# Changes to a minibinder against a HotDog domain protein

The target was an acyl-CoA thioesterase-like N-terminal HotDog domain-containing protein from Burkholderiales.

Target sequence: MSDSNYFTRMQRGLASAPAVAGLLGGVVRVADLVAGTLESDYIATRAFLNPAGQVQGGMLGAMLDDVTAMLVTATLADGEFCTTLNLNLSFLRPAQAGPLLGRARLERRGRNVCNVVGELRQDGQVVAIATAICMLVRPA

Starting minibinder: SPPEEQALQSMRLVLEIVEGGDETYERLKKAKSDDELRAAIAEVLPQFSPQVQESIAAILKRLEAARAAQ

Predicted complex (target, then binder):
Amino acid sequence: MSDSNYFTRMQRGLASAPAVAGLLGGVVRVADLVAGTLESDYIATRAFLNPAGQVQGGMLGAMLDDVTAMLVTATLADGEFCTTLNLNLSFLRPAQAGPLLGRARLERRGRNVCNVVGELRQDGQVVAIATAICMLVRPA
Amino acid sequence: SPPEEQALQSMRLVLEIVEGGDETYERLKKAKSDDELRAAIAEVLPQFSPQVQESIAAILKRLEAARAAQ
Repeated sequence: MSDSNYFTRMQRGLASAPAVAGLLGGVVRVADLVAGTLESDYIATRAFLNPAGQVQGGMLGAMLDDVTAMLVTATLADGEFCTTLNLNLSFLRPAQAGPLLGRARLERRGRNVCNVVGELRQDGQVVAIATAICMLVRPA
Repeated sequence: SPPEEQALQSMRLVLEIVEGGDETYERLKKAKSDDELRAAIAEVLPQFSPQVQESIAAILKRLEAARAAQ
């Protein structure tokens, strides 16, 4: 089926989530492919904390890379995949251990490249934002 | 099952934050009914903020659904 892909099978429990989702507690909450958006839940553990007791920026970056790449993945046919070429992060507010909400929006989908923006929220406040450039890889 | 394992992992991660969370997680793995799941969660739930309690409730619903589907 042209509408069936890895993302759809994963959401239906017919394919495994990526291994990194286990580390990050990543679960897709909702996808709206007409609007070009996706939301995922994440969980920061105490293992993610810097010496000040705040979630290390690199771990927030991993969540933002995941949510932006997952949105692109949701748009791909079988045999296609994406790879992140650039992930630019801004850290706006300290994050604590606990749940975070990731949101991604597709800014542009070209033939070979997607531009995606992402944000992480905790307790109703944006803690980090990202812009991502993803390259689309297709079978020969 | 992958959906059950995913929900259990989410629960393990959030429970790790509080005292008694490891014991609660082991109880969830062994629970044989939704009532046992809910009883285990109820004992630690007051240690979490309302926002985290909502997240726990959502994870619990996913775990219950995954086990019912199997």

All structures and binding effects described here were computed, and none is an experimental finding.

## Helix 4 and target P99

I'd call the first mutant, V52->D with R62->V, a heavy loser for predicted binding against the starting design. Binder V52 had rested on target P99 and binder R62 on target V27, whereas the mutant could not be placed reliably. A carboxylate beside a nonpolar proline ring may have been costly, though shortening R62 could also have mattered.

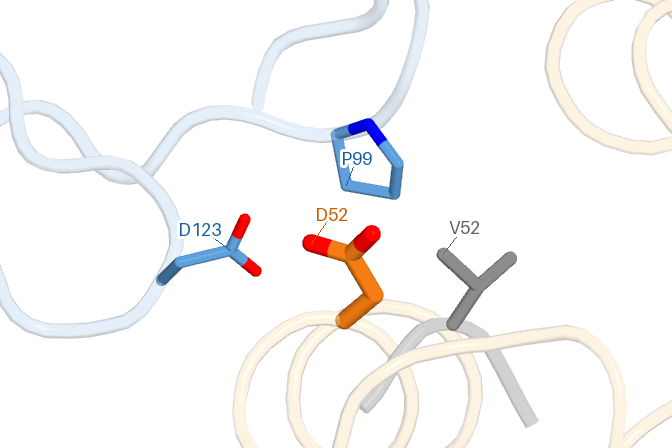
V52->D near target P99 and D123, with the old side chain gray, the new one orange and target residues blue. Throughout, dashed lines are the polar contacts of just the one model drawn; only those that persist from model to model count as bonds in the text.

## Helix 1 along the target's loops and strands

As a result of S10->Q and I17->L, predicted affinity rose sharply. Binder S10 had only grazed target G25, V27 and I43; the longer Q10 packed against all three and hydrogen-bonded to the G25 backbone. Binder L17 kept the backbone hydrogen bond to target R46 and added packing on target R46 and A97. Elsewhere, binder P2 met target G13, and binder R62 formed a salt bridge with target D41. Both changes plausibly improved the fit, and this mutant became the parent sequence, the basis for further changes and comparisons.

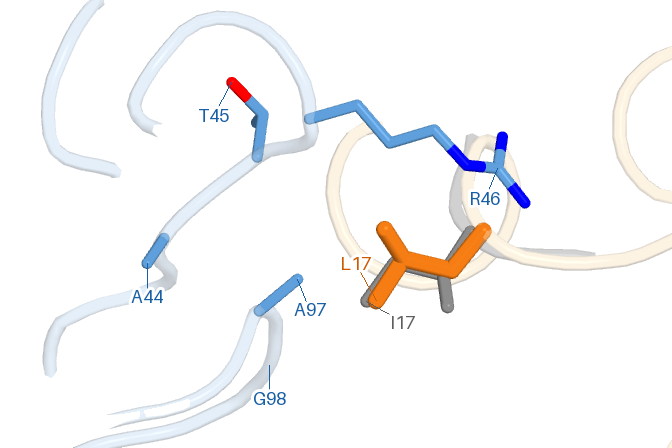
I17->L beside target A44, T45, R46, A97 and G98.

For the L13->W and L17->Y mutant, the result was a large loss of predicted binding relative to the parent sequence. Binder L13 had lain against target I43 and T45, and binder L17 against target R46 and A97. No convincing complex emerged, perhaps because one or both rings were too bulky for spaces that suited leucine.

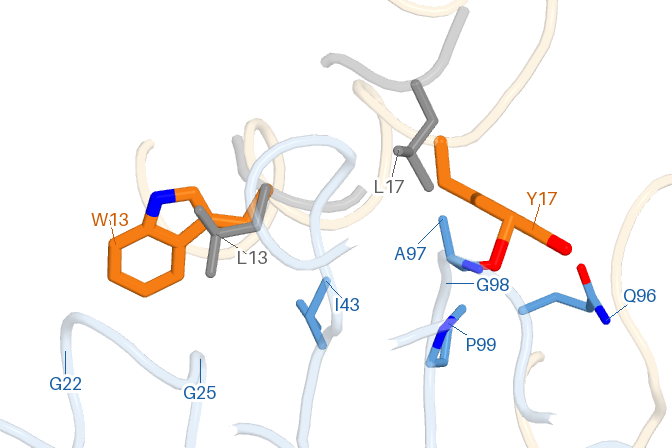
L13->W and L17->Y with target G22, G25, I43 and Q96 through P99.

Taken together, Q6->D and E64->Q appeared neutral for modelled binding and were not kept. Binder position 6 touched target V27 with either side chain, while position 64, on helix 4, had no lasting contact either way. Binder S1 gained a hydrogen bond between its backbone and that of target A15, and binder P2 lost target G13, shifts that may have offset each other.

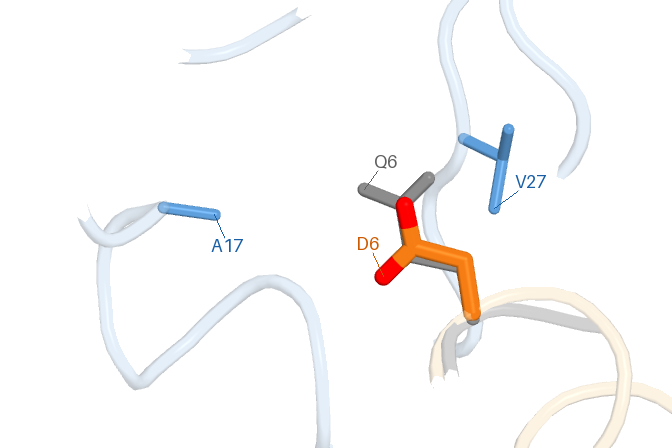
Q6->D next to target A17 and V27.

I'd call E16->N with L17->W a loser for predicted binding, by a wide margin. Binder E16 and L17 had both made backbone hydrogen bonds to target R46, and the mutant had no dependable placement. Such bonds need a close approach, which a tryptophan could have obstructed, but the asparagine's share was unknown.

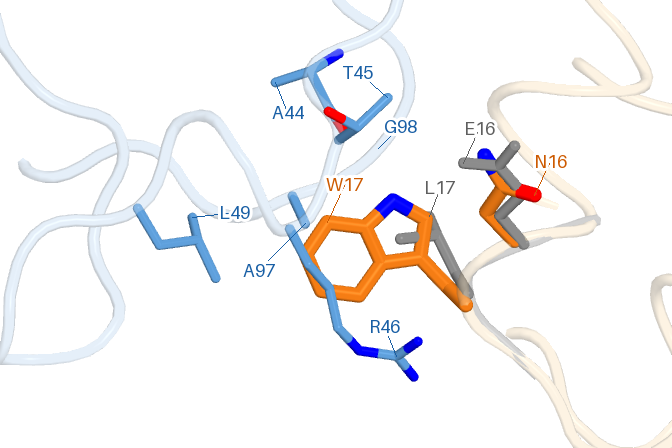
L17->W and E16->N laid onto the parent sequence's pose, near target T45, R46, L49 and A97.

As a result of Q6->Y and L17->Y, computed affinity fell steeply. Binder Q6 had touched target V27 and binder L17 had fitted against target R46 and A97, but the new arrangement was too uncertain to read. Tyrosine at 17 had now fared badly with two different partners, which made it the likelier cause.

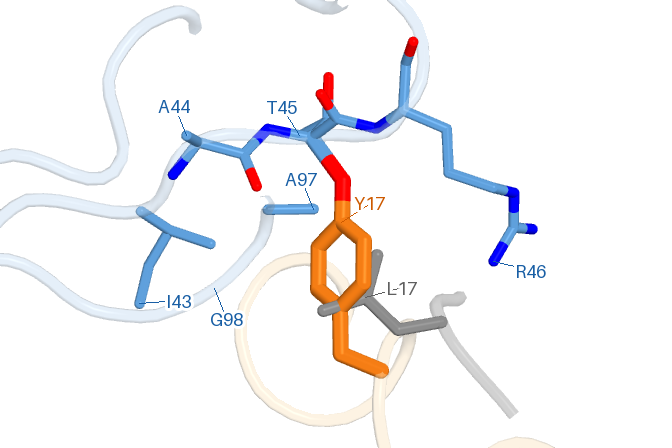
L17->Y among target I43 through R46, A97 and G98.

When Q9->I with L17->F was examined, the prediction was a large loss of binding. Binder Q9 had hydrogen-bonded to the backbone of target G22, which an isoleucine side chain cannot do, and phenylalanine put a ring where leucine had met target R46 and A97. Without a trustworthy model of the mutant complex, either explanation remained possible.

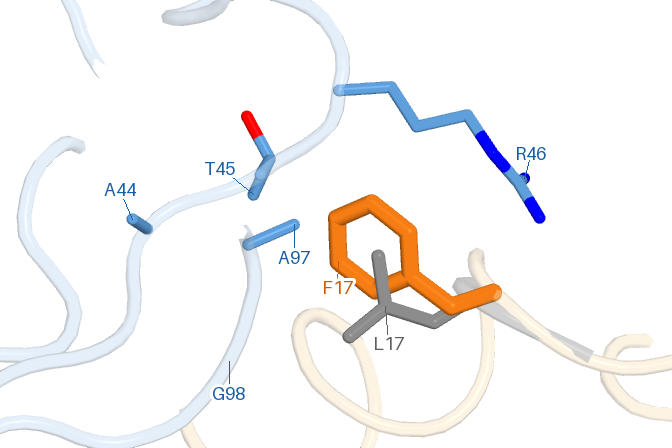
L17->F overlaid on the parent sequence's pose, beside target A44 through R46, A97 and G98.

Taken as a pair, Q9->K and E16->M appeared to disfavor predicted binding strongly. Binder K9 only brushed target G22 and binder M16 only brushed target R46, so both positions lost their hydrogen bonds. New packing of binder V14 on target I43 evidently did not compensate. Since the E16 bond had involved backbone, its loss suggested that the helix sat differently.

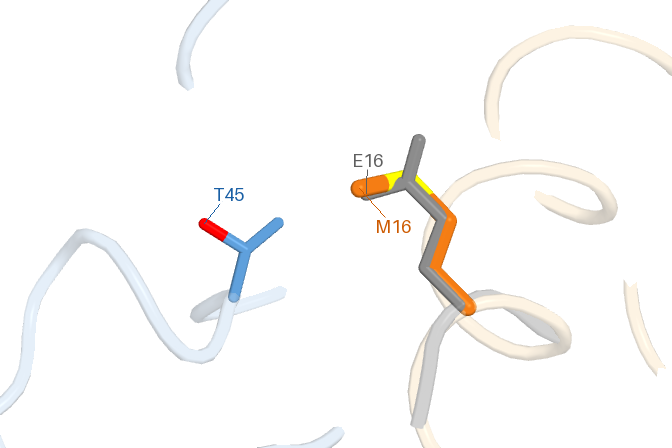
E16->M beside target T45.

I'd call L17->F with R62->K a major loser in the binding predictions. The parent sequence had binder L17 against target R46 and A97, plus the salt bridge from binder R62 to target D41; the mutant found no credible bound position. Lysine preserved the charge, so the ring at 17 was again the main suspect, although lysine cannot copy arginine's geometry.

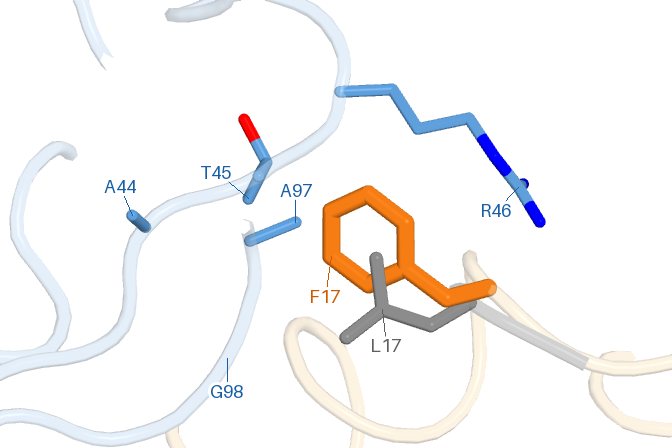
L17->F superimposed on the parent sequence's pose, with target T45, R46, A97 and G98.

As a result of P2->K and Q9->P, expected affinity dropped far below that of the parent sequence. Binder position 2 traded target G13 for R12, binder P9 lost hold of target G22, and binder Q10 stopped packing on target G25. Binder S1 gained a backbone hydrogen bond with target A15 and binder V14 reached target I43, apparently to little benefit. Proline lacks glutamine's amide and tends to distort helices, which could explain why its neighbor suffered too.

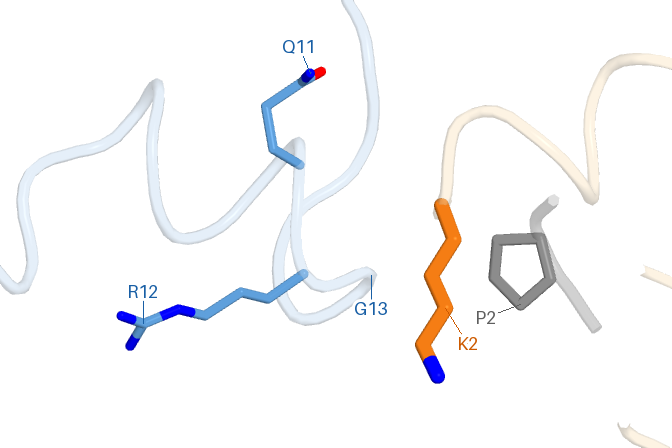
P2->K near target Q11, R12 and G13, with the old binder laid onto the new pose.

For Q6->K with V14->I, the binding prediction was rough parity with the parent sequence, which was retained. Binder K6 stayed on target V27 and added a hydrogen bond to the target M10 backbone, while binder position 14 switched from target P99 to I43. The salt bridge between binder R62 and target D41 disappeared, possibly cancelling any gain.

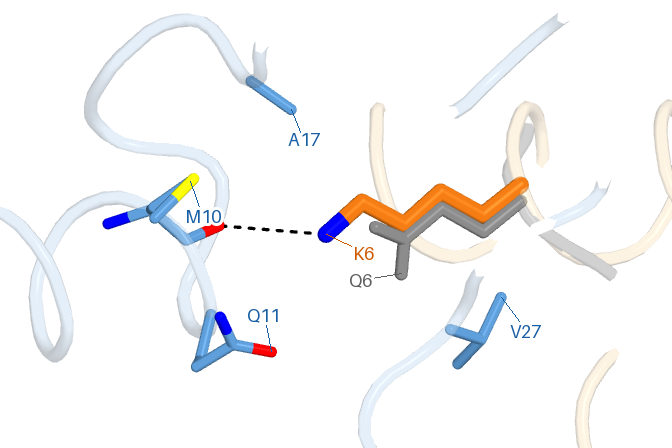
Q6->K with target M10, Q11, A17 and V27.

Taken together, Q6->R and L17->K appeared to be very unfavorable for modelled binding. The mutant gave no reliable contacts to compare with those of binder Q6 on target V27 or binder L17 on target R46 and A97. A positive charge at 6 had just been tolerated, so I suspected K17, which would have brought a like charge near target R46.

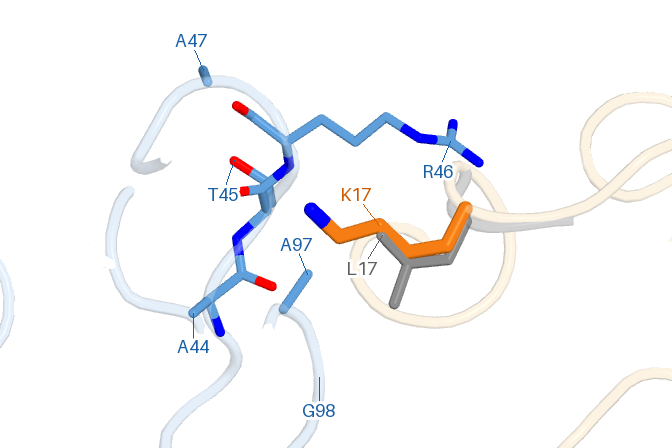
L17->K laid onto the parent sequence's pose, near target A44 through A47, A97 and G98.

## Both helices and the target surface around I43, P99 and D123

I'd call Q10->E with V52->I a severe loser for predicted binding. Binder Q10 had hydrogen-bonded to the target G25 backbone and binder V52 had sat on target P99; the mutant's placement was unresolved. Glutamate lacks glutamine's side-chain donor and would have put a charge against nonpolar target V27 and I43. Extra bulk at 52 could also have contributed.

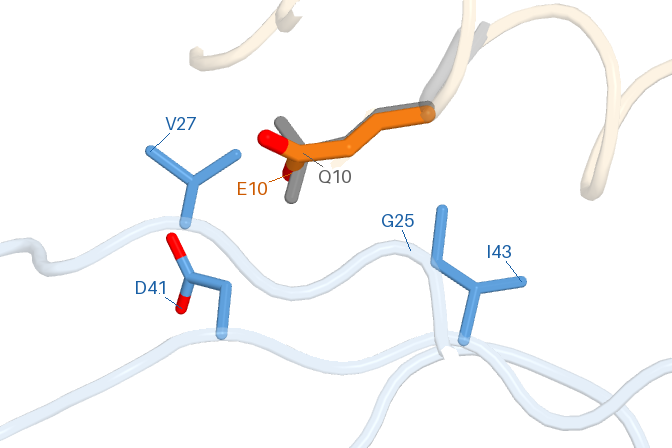
Q10->E overlaid on the parent sequence's pose, with target G25, V27, D41 and I43.

As a result of Q51->S and A58->L, predicted affinity increased, and both changes entered the parent sequence. Binder Q51 had simply leaned on target D123, whereas S51 hydrogen-bonded to it, a natural role for a small hydroxyl beside an aspartate. Binder position 58 went from no steady contact to skimming target R29 and D41. Binder R62 regained packing on target V27 but also approached the like-charged target R29. The benefit could not be assigned to either change alone.

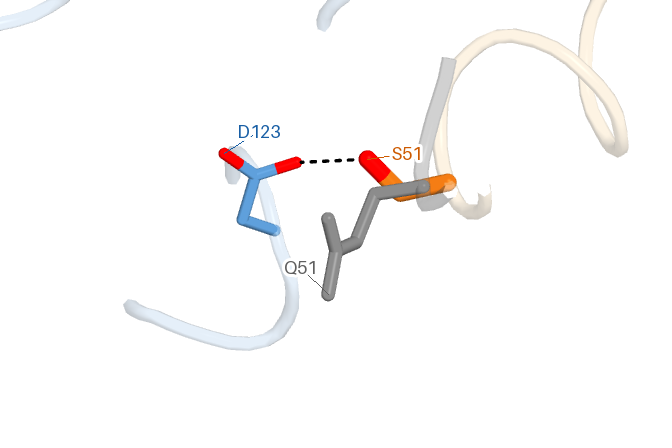
Q51->S beside target D123.

The V14->L and S51->P mutant showed a loss of computed binding relative to that new parent sequence. Binder V14 had hardly reached target I43, while L14 packed against target I43 and G98. Binder P51 still touched target D123 but made no hydrogen bond. Losing that bond may have outweighed the added packing.

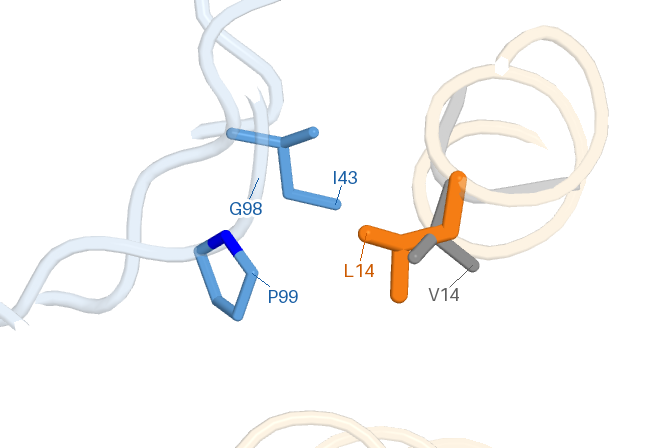
V14->L near target I43, G98 and P99.

## The ends of helix 1 and the P99 contact

Taken as a pair, P3->L and V52->T appeared to favor predicted binding, and both were carried forward. Binder position 3 remained on target G13 and binder position 52 on target P99, while binder P2 added packing on target A15. Threonine has much the same shape as valine, and removing a proline may have let the helix tip settle, but the contacts explained little of the gain.

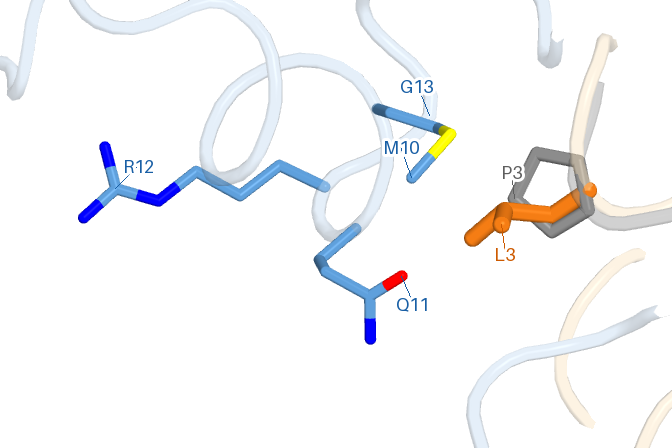
P3->L beside target M10, Q11, R12 and G13.

I'd call Q9->F with L17->I a loser by a long way for modelled binding. Binder Q9 had hydrogen-bonded to target G22, and binder L17 had bonded to target R46 and packed on target A97; the mutant yielded no dependable complex. Isoleucine at 17 had allowed a bound arrangement in the starting design, so replacing the amide at 9 with a ring probably contributed.

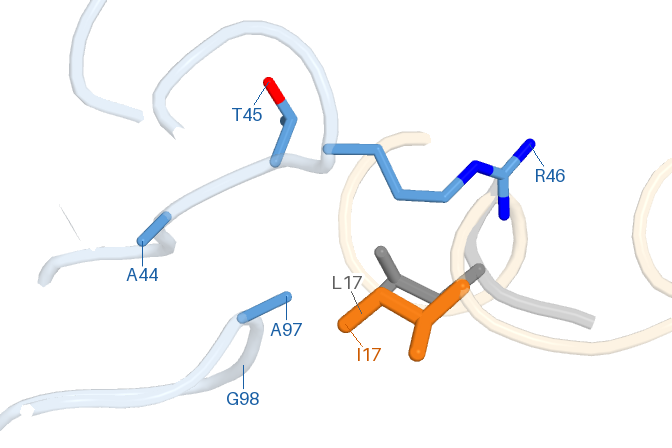
L17->I with target A44, T45, R46, A97 and G98.

## The whole interface

The best design combined P3->L, S10->Q, I17->L, Q51->S, V52->T and A58->L. It had a confidently modelled interface and was predicted to bind far better than the start.

Final sequence: SPLEEQALQQMRLVLELVEGGDETYERLKKAKSDDELRAAIAEVLPQFSPSTQESIALILKRLEAARAAQ

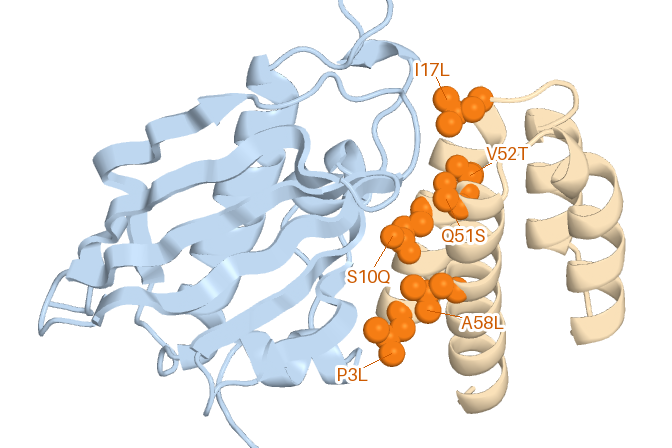
The final complex, with the target pale blue, the binder pale orange and side chains that differ from the start as orange spheres.

On binder helix 1, the predictions favored neutral amides that reached the target's backbone: Q9 for target G22, and Q10 for target G25, with packing on target V27 and I43. They also favored leucines, at 13 against target I43 and T45 and at 17 against target A97, with backbone hydrogen bonds from binder E16 and L17 to target R46. Binder P2 and L3 covered the target loop around G13, and binder position 6 tolerated aspartate or lysine.

On binder helix 4, they favored a small hydrogen-bonding side chain at 51 for target D123, compact residues such as T52 and S55 against target P99, and arginine at 62 to pair with target D41.

Because every mutant carried two changes, the preferences at single positions were inferences. With that caution, the predictions argued against aromatic rings or lysine at binder position 17 and against replacing Q9. On thinner evidence, they also disfavored replacing E16 or introducing a negative charge at 10 or 52, tryptophan at 13, or proline at 51.